# Substitutions in a minibinder against an archaeal Mrr domain protein

The target is the restriction endonuclease type IV Mrr domain-containing protein from Candidatus Bathyarchaeota archaeon.

Target sequence: MRKPLKELAARYFRRLGYTVETDVELGDSVGKTHKLDMVVKKGGEVRPVWIKDWKRTIGVNIIIGVDTEAEELGLGPPVVIGTRFSDRARSYANRRGITLLTPLDLEELL

Starting binder sequence: MVARFIRRFRRAIRRVGRLIRDVQRTGKRYSRRVYEELQRRLRYYLREFERIRRHMRLSRKELKELAELSREARELIKMLEVFIAELDQ

Predicted structure:
């Protein structure tokens, strides 16, 4: 019944003019392989997207983790999609230019 | 010797990790200077790893271990930034 969050996110970014790649594997400078839910590209900008499809509030430690992984990959500021974010997570993301989106955010841009 | 460097780096990470856990569990606050000193200490090891990687041949095991330590150190530095930002509120 529920559309996978990944499909909803892909539609959202495509409507904004992004090229969307899903289930992407990328190597970093030390040869470690990273798996990403999605990568979105527009105007030379490449942003990694993580989808946290769970009911619990997403804390700052999760945001720090994806921020660090994006750095290792040399990619633009990450996007994290999830149901709820803690105040600390939102504050950190705002300072770092990290985009936090909820399913409602994805649907509002029809 | 890379082994000694790895042991020192790991020790620094464990010490900073313990402080962060204490702050999170007890709400204890330290001065901005304390947090910044811990960041400088971790950044020292990150710079030294960069230098070692450029000038020495590292085994696959050594490179993997140092890369993991570097990721941990960067995450600790970011958590310390969270604590510093909260002091400004």
């Amino acid at each position: 019944m529920r559309k996978p969050l990944k499909e909803l996110a892909a539609r959202y970014f495509r409507r904004l003019g992004y090229t969307v790649e899903t289930d992407v594997e990328l190597g970093d400078s030390v040869g470690k392989t990273h798996k990403l839910d999605m990568v979105v590209k527009k105007g030379g900008e490449v942003r990694p997207v993580w989808i946290k499809d769970w009911k619990r509030t997403i804390g700052v430690n999760i945001i720090i983790g994806v921020d660090t992984e994006a750095e290792e990959l040399g990619l633009g500021p990450p996007v994290v999609i999830g149901t709820r974010f803690s105040d600390r997570a939102r504050s950190y993301a705002n300072r770092r230019g990290i985009t936090l989106l909820t399913p409602l955010d994805l649907e509002e841009l029809l | 010797m890379v082994a000694r460097f790895i042991r020192r780096f790991r020790r620094a990470i464990r010490r900073v990790g313990r402080l962060i856990r204490d702050v999170q569990r007890t709400g204890k606050r330290y001065s901005r200077r304390v947090y910044e000193e811990l960041q400088r200490r971790l950044r020292y090891y990150l710079r030294e790893f960069e230098r070692i990687r450029r000038h020495m041949r590292l085994s696959r095991k050594e490179l993997k271990e140092l890369a993991e330590l570097s990721r941990e150190a960067r995450e600790l530095i970011k958590m310390l930034e969270v604590f510093i930002a909260e002091l400004d509120q």

All structures here are predicted, and every verdict on binding is computed from them rather than measured.

## Round 1: p.Glu75Ala

Put simply, p.Glu75Ala is predicted to make the binder hold the target less tightly. Glu75, in the binder's third helix, rests against target Ile64 and Thr68. With alanine, no reliable binding arrangement emerges, perhaps because a methyl group is too short to cover that patch. The starting design remains the parent sequence.

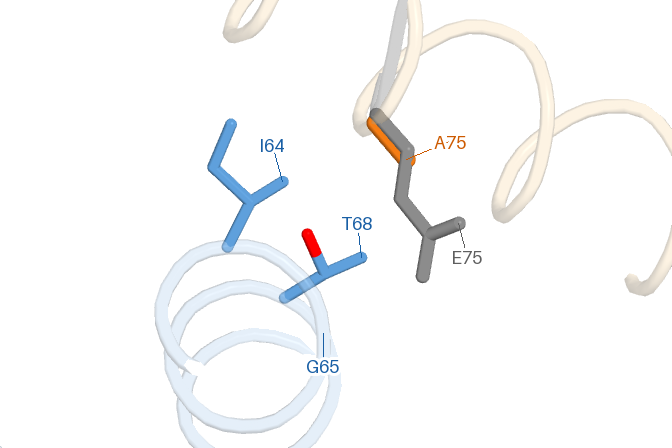
Binder p.Glu75Ala beside target Ile64, Gly65 and Thr68, with the old side chain gray, the new one orange and target residues blue. These views use one predicted model apiece and draw its polar contacts as dashes; the description keeps to bonds found in a majority of the models.

## Round 2: p.Lys78Arg

In the model, the p.Lys78Arg variant seems to bind less strongly than the parent sequence, and it is dropped. Binder Lys78, in the third helix, lies against target Ile64 and Tyr92, forms salt bridges with Asp67 and Glu71, and hydrogen-bonds to Thr68, close to the positive target Arg96. The variant cannot be placed with confidence. Arginine keeps the charge, so its broader tip may be the difficulty.

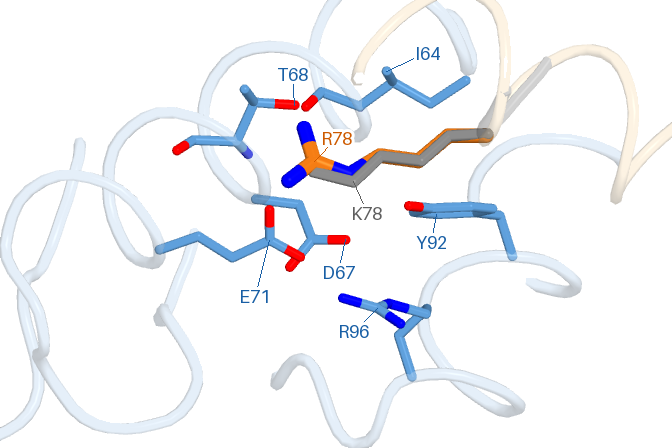
Binder p.Lys78Arg laid onto the parent's pose, with target Ile64, Asp67, Thr68, Glu71, Tyr92 and Arg96.

## Round 3: p.Leu63Val/p.Arg74Tyr

The bottom line on p.Leu63Val/p.Arg74Tyr is poorer predicted binding, and neither substitution is kept. In the parent's third helix, Leu63 touches target Val30, while Arg74 meets target Thr68 and pairs with target Glu71 and Glu72. The variant has no dependable pose. Either the shorter hydrophobic side chain or the lost charge could be responsible.

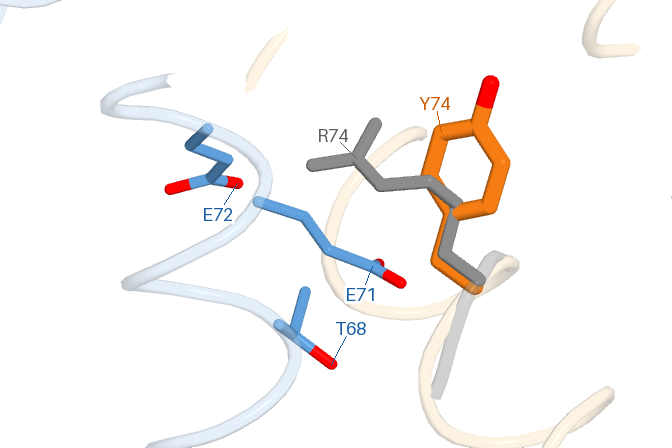
Binder p.Arg74Tyr with target Thr68, Glu71 and Glu72.

## Round 4: p.Arg71Ala

In short, p.Arg71Ala is expected to loosen binding, so the parent sequence stands. Binder Arg71, also in the third helix, forms salt bridges with target Glu69 and Glu72 and leans on the latter, although the like-charged target Lys32 is near. Alanine offers neither charge nor reach, which may explain why the variant's placement is uncertain.

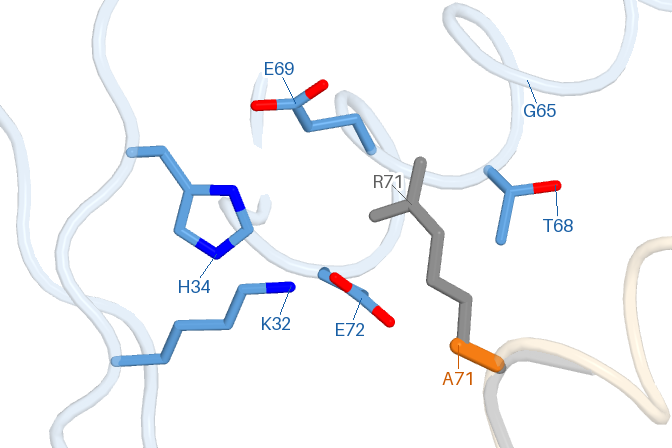
Binder p.Arg71Ala overlaid on the parent's pose, near target Lys32, Glu69 and Glu72.

## Round 5: p.Glu86Tyr

The p.Glu86Tyr variant appears, by prediction, to bind about as strongly as the parent sequence. Glu86, late in the binder's third helix, makes a salt bridge with target Arg88. Tyrosine finds no lasting partner and the binder adopts a different pose, so the tie says little about the bridge's worth in the original arrangement. Glu86 stays.

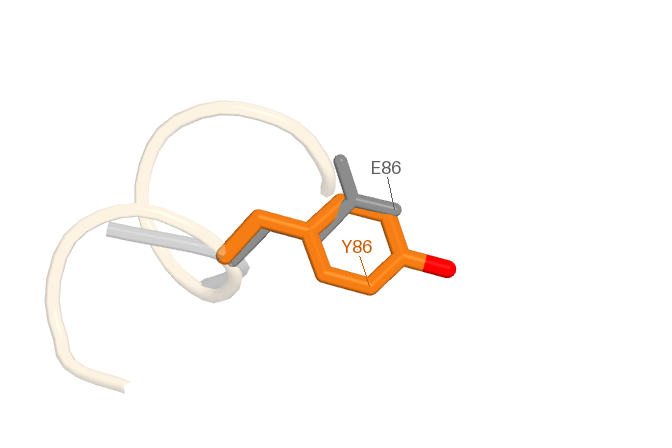
Binder p.Glu86Tyr, with the old binder laid onto the new pose and no target residue close enough to draw.

## Round 6: p.Arg71Thr

For p.Arg71Thr, the computed verdict is poorer binding, and the parent sequence is unchanged. Threonine cannot reproduce the salt bridges from binder Arg71 to target Glu69 and Glu72, and no convincing complex is found. This suggests that the starting design relies on those charge pairs.

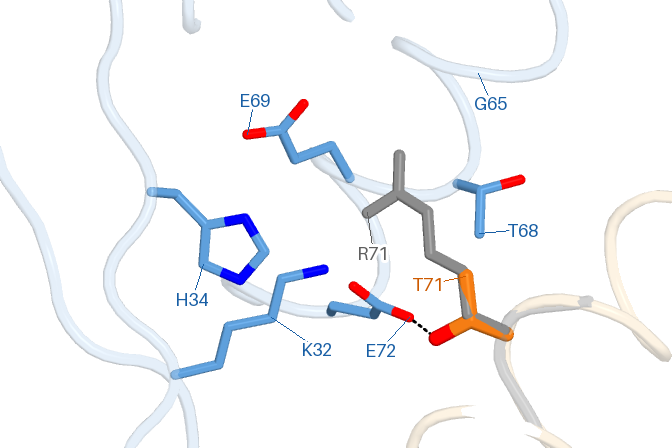
Binder p.Arg71Thr near target Lys32, Thr68, Glu69 and Glu72.

## Round 7: p.Arg71Glu/p.Glu75Tyr

Put simply, p.Arg71Glu/p.Glu75Tyr weakens predicted binding, and the pair is discarded. An acid replaces the binder arginine that pairs with target Glu69 and Glu72, and a bulky ring replaces the glutamate lying over target Ile64 and Thr68. The binder's position becomes uncertain. Charge repulsion and crowding are both plausible, but cannot be separated here.

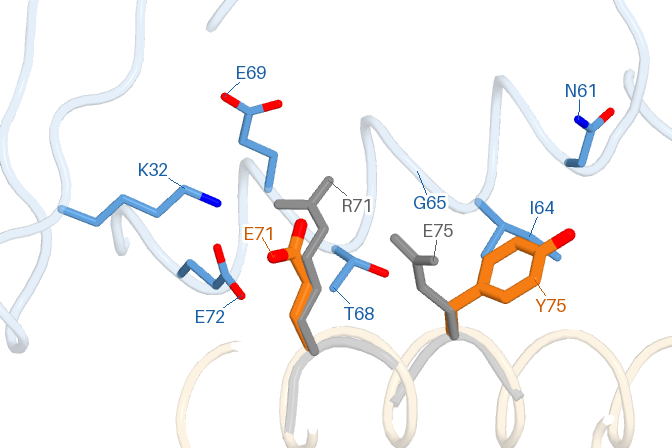
Binder p.Arg71Glu/p.Glu75Tyr laid onto the parent's pose, with target Lys32, Ile64, Thr68, Glu69 and Glu72.

## Round 8: p.Arg53Lys

The modelled p.Arg53Lys variant seems to bind about as well as the parent sequence. Arg53, in the binder's second helix, only grazes the target loop at Ser29 and Val30, and lysine makes no persistent contact. So marginal a touch probably contributes little, and arginine is retained.

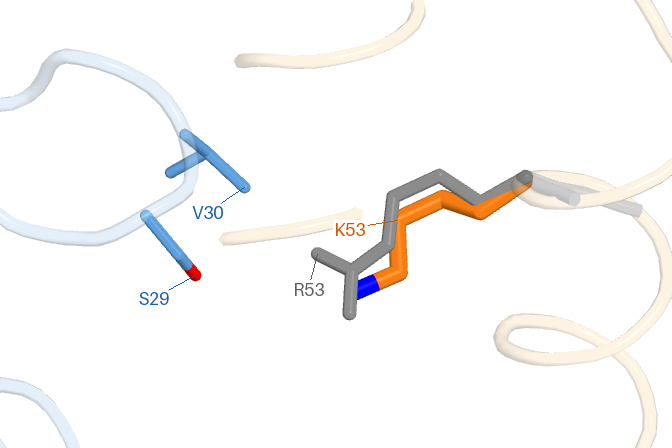
Binder p.Arg53Lys beside target Ser29 and Val30.

## Round 9: p.Arg71Lys/p.Glu86Arg

The upshot of p.Arg71Lys/p.Glu86Arg is poorer predicted binding, so neither is carried forward. Binder position 71 keeps its charge but has less reach toward target Glu69 and Glu72. Binder position 86, formerly paired with target Arg88, now shares that residue's positive charge. Either change might account for the lack of a trustworthy pose.

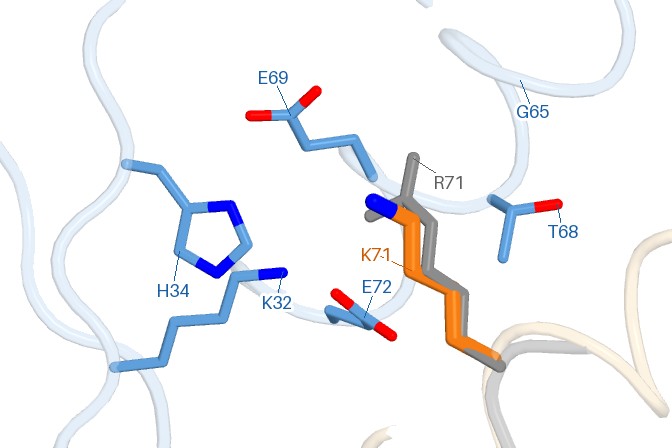
Binder p.Arg71Lys overlaid on the parent's pose, with target Lys32, Glu69 and Glu72.

## Round 10: p.Ala85Tyr

In plain terms, p.Ala85Tyr is predicted to make the binder stick more tightly. Ala85, near the end of the binder's third helix, scarcely reaches target Arg95, whereas tyrosine lies against it. An aromatic ring offers a broad face to an arginine side chain, and this added surface probably explains the gain. The variant becomes the parent sequence.

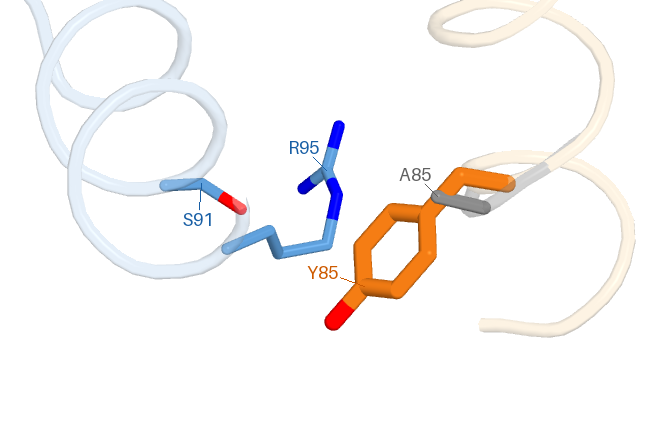
Binder p.Ala85Tyr with target Ser91 and Arg95.

## Round 11: p.Arg74Lys/p.Glu75Lys

It seems from the prediction that p.Arg74Lys/p.Glu75Lys binds more strongly than the parent sequence, and both substitutions are carried forward. The lysines inherit their predecessors' contacts: binder Lys74 touches target Thr68 and pairs with Glu72, while binder Lys75 covers target Ile64 and Thr68. Elsewhere, binder Arg53 settles against target Val30, and binder Met79 leaves target Asn61. Added positive charge may suit this acidic target helix, but neither substitution can be credited alone.

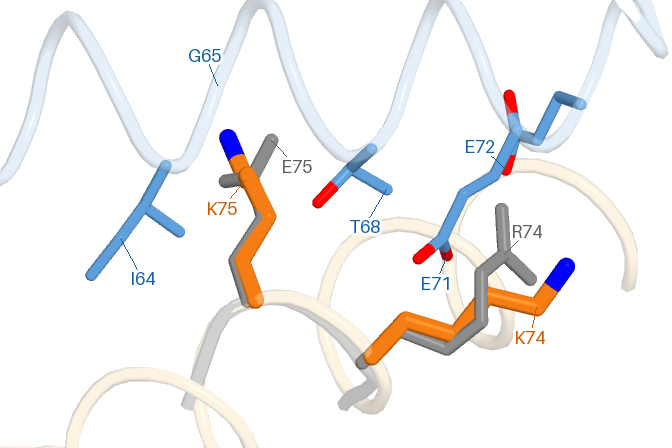
Binder p.Arg74Lys/p.Glu75Lys with target Ile64, Thr68, Glu71 and Glu72.

## Round 12: p.Leu76Gln

The bottom line on p.Leu76Gln is essentially unchanged predicted binding, and leucine stays. Neither side chain at this third-helix position engages the target steadily. Binder Met79 regains target Asn61, binder Leu63 loses target Val30, and binder Lys78 is no longer close to target Arg96, with no evident net effect.

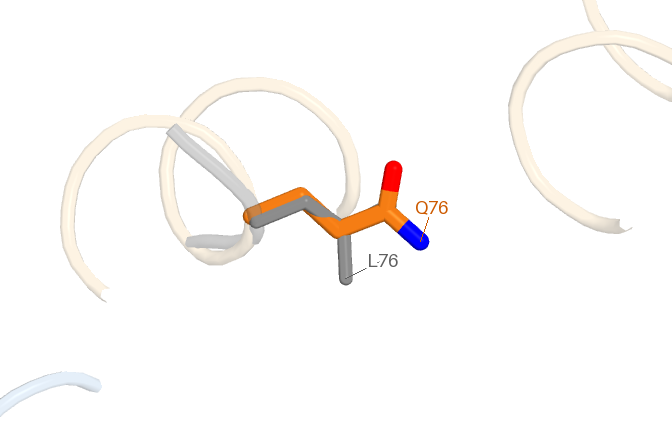
Binder p.Leu76Gln, with no target residue near enough to show.

## Round 13: p.Arg71Asn

Put simply, p.Arg71Asn is predicted to make the binder hold far less tightly, and it is rejected. Asparagine hydrogen-bonds to target Glu72, but gives up arginine's packing against that residue and its salt bridges to target Glu69 and Glu72. Relief from like charges, at target Lys32 and between binder Lys78 and target Arg96, apparently does not compensate.

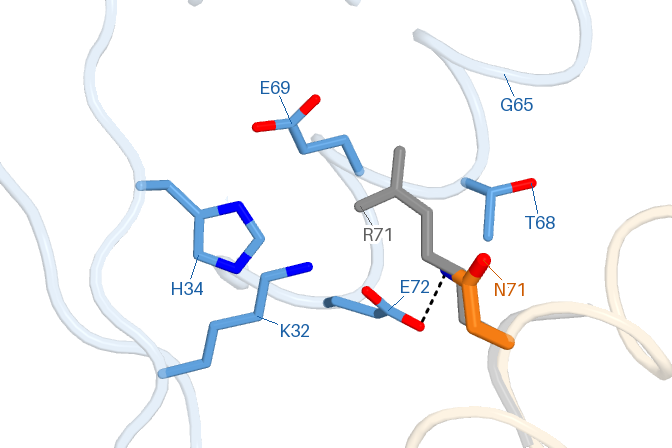
Binder p.Arg71Asn near target Lys32, Glu69 and Glu72.

## Round 14: p.Arg71Thr

In the model, the p.Arg71Thr variant now seems to bind more strongly than the parent sequence, which it replaces. Like asparagine, threonine loses the salt bridges, avoids the like-charge encounter with target Lys32 and hydrogen-bonds to target Glu72. Unlike asparagine, it also stays packed against Glu72, which may be the difference. Binder Leu63 loses its contact with target Val30.

The same substitution is unfavorable in round 6. Possibly the substitutions adopted since then secure the binder well enough to make the arginine dispensable.

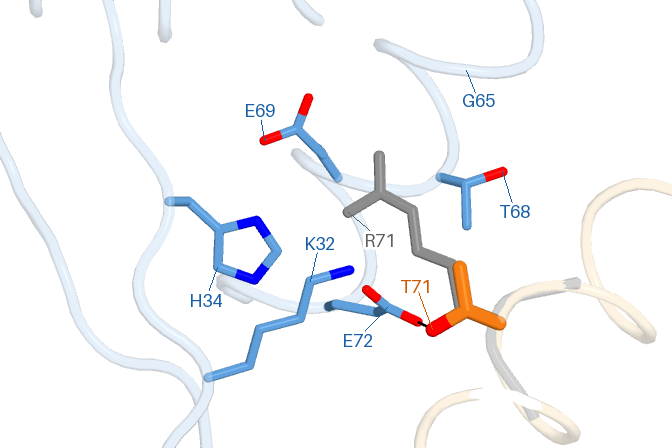
Binder p.Arg71Thr with target Lys32, Thr68, Glu69 and Glu72.

## Round 15: p.Lys78His

For p.Lys78His, the computed verdict is much poorer binding, and lysine is retained. Binder Lys78 fits among target Ile64, Asp67 and Tyr92, hydrogen-bonding to target Thr68 and pairing with target Glu71. The variant yields no reliable pose. Histidine, being shorter, stiffer and mostly neutral, probably cannot satisfy these nonpolar and charged neighbors together.

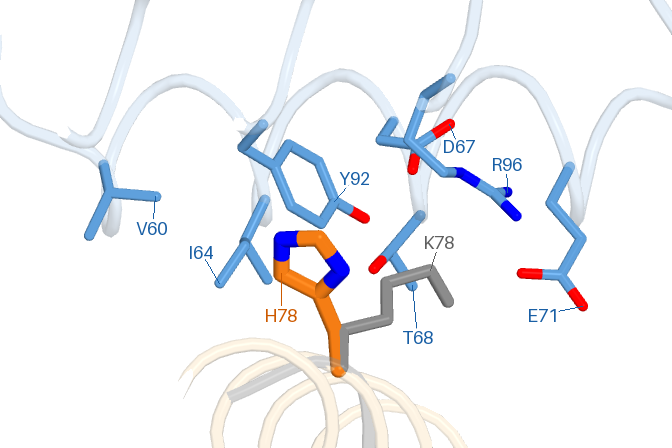
Binder p.Lys78His laid onto the parent's pose, with target Ile64, Asp67, Thr68, Glu71 and Tyr92.

## Round 16: p.Lys74Leu

In short, p.Lys74Leu is expected to weaken binding greatly, and it is dropped. Leucine preserves the contact that binder Lys74 makes with target Thr68, but loses the salt bridge to target Glu72. The charge pair therefore looks like the main contribution of this position.

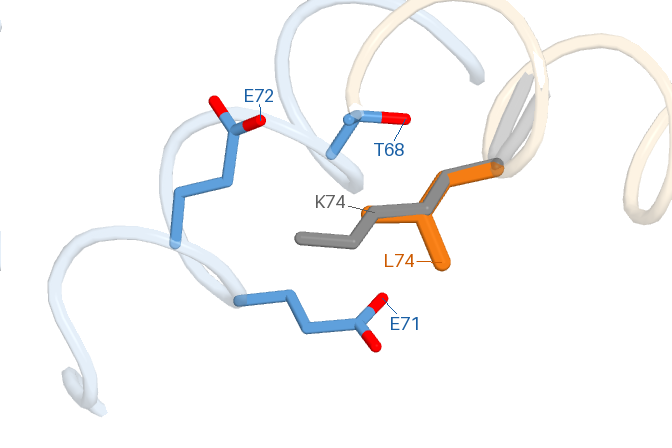
Binder p.Lys74Leu beside target Thr68, Glu71 and Glu72.

## Round 17: p.Arg21Asp

The p.Arg21Asp variant appears, by prediction, to bind far more strongly, and it becomes the parent sequence. Position 21 lies in the binder's first helix, where neither residue has a lasting target contact. The only new contact is binder Lys78 resting against target Thr68, which does not explain so large a gain. Reducing the arginine-rich binder's positive charge might help its fold or long-range electrostatics, but that is conjecture.

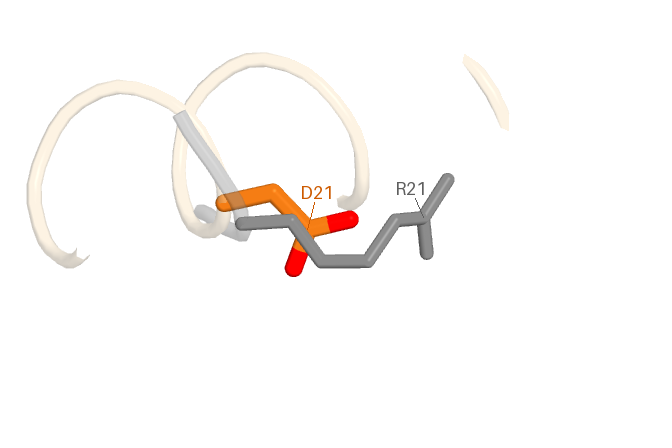
Binder p.Arg21Asp, with no target residue within drawing distance.

## Round 18: p.Lys78Ile/p.Phe83Ile

The upshot of p.Lys78Ile/p.Phe83Ile is far poorer predicted binding, and the parent sequence stands. Isoleucine cannot supply binder Lys78's hydrogen bond to target Thr68 or its salt bridge to target Glu71. Binder Phe83, further along the same helix, merely brushes target Arg88. No credible complex emerges. Losing the lysine is the likelier cause, although the pair does not isolate it.

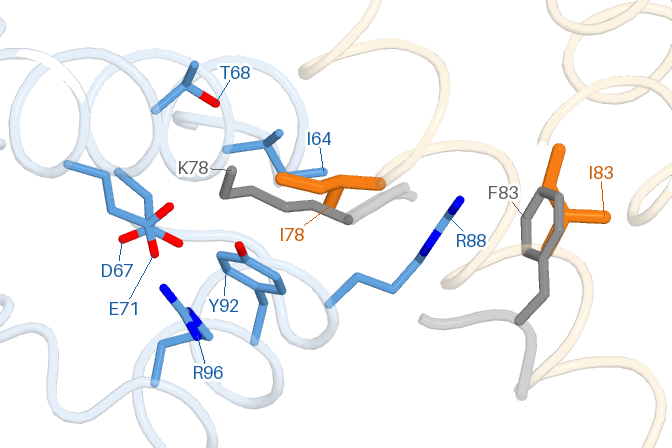
Binder p.Lys78Ile/p.Phe83Ile with target Ile64, Asp67, Thr68, Glu71, Arg88 and Tyr92.

## The resulting design

The best design is that of round 17, p.Arg21Asp/p.Arg71Thr/p.Arg74Lys/p.Glu75Lys/p.Ala85Tyr. It is predicted to bind far better than the starting design, and its interface is modelled with confidence.

Final binder sequence: MVARFIRRFRRAIRRVGRLIDDVQRTGKRYSRRVYEELQRRLRYYLREFERIRRHMRLSRKELKELAELSTEAKKLIKMLEVFIYELDQ

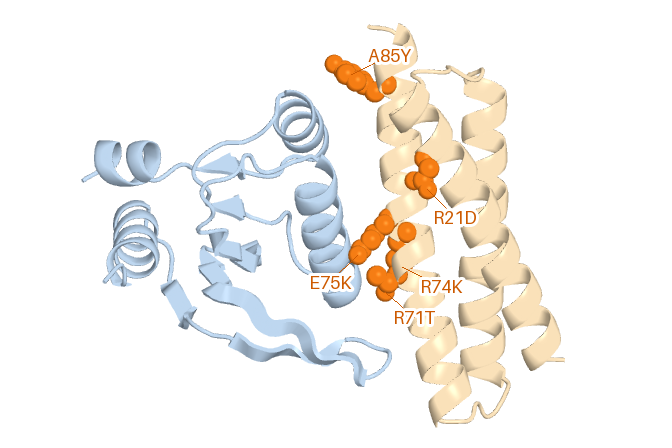
The whole final complex, with the target pale blue, the binder pale orange and side chains that differ from the start as orange spheres.

## What the target wants from a binder

The predictions favor a binder helix that presents lysines to the target's acidic helix. Binder Lys78 is central, combining nonpolar contact with target Ile64 and Tyr92, a hydrogen bond to target Thr68 and a salt bridge to target Glu71. Binder position 74 does best with a positive charge for target Glu72, and position 75 with a side chain long enough to cover target Ile64 and Thr68. Binder position 71 depends on context: arginine is preferred in the starting design, and threonine once Lys74, Lys75 and Tyr85 are present.

At the edge, the predictions favor tyrosine at binder position 85 against target Arg95. Away from the interface, they favor aspartate at binder position 21, for unclear reasons. Other modelled contacts are less well tested: binder Met79 meets target Val60 and Ile64, binder Val82 meets target Tyr92, and binder Glu86 pairs with target Arg88. Binder Phe49, Arg53 and Ala67 gather around target Val30, with Arg53 hydrogen-bonding to the backbone of target Ser29.

Within the binder, the predictions argue against replacing Lys78, even with arginine, and against removing the charge at 74, shortening 75 to alanine, or placing alanine or asparagine at 71.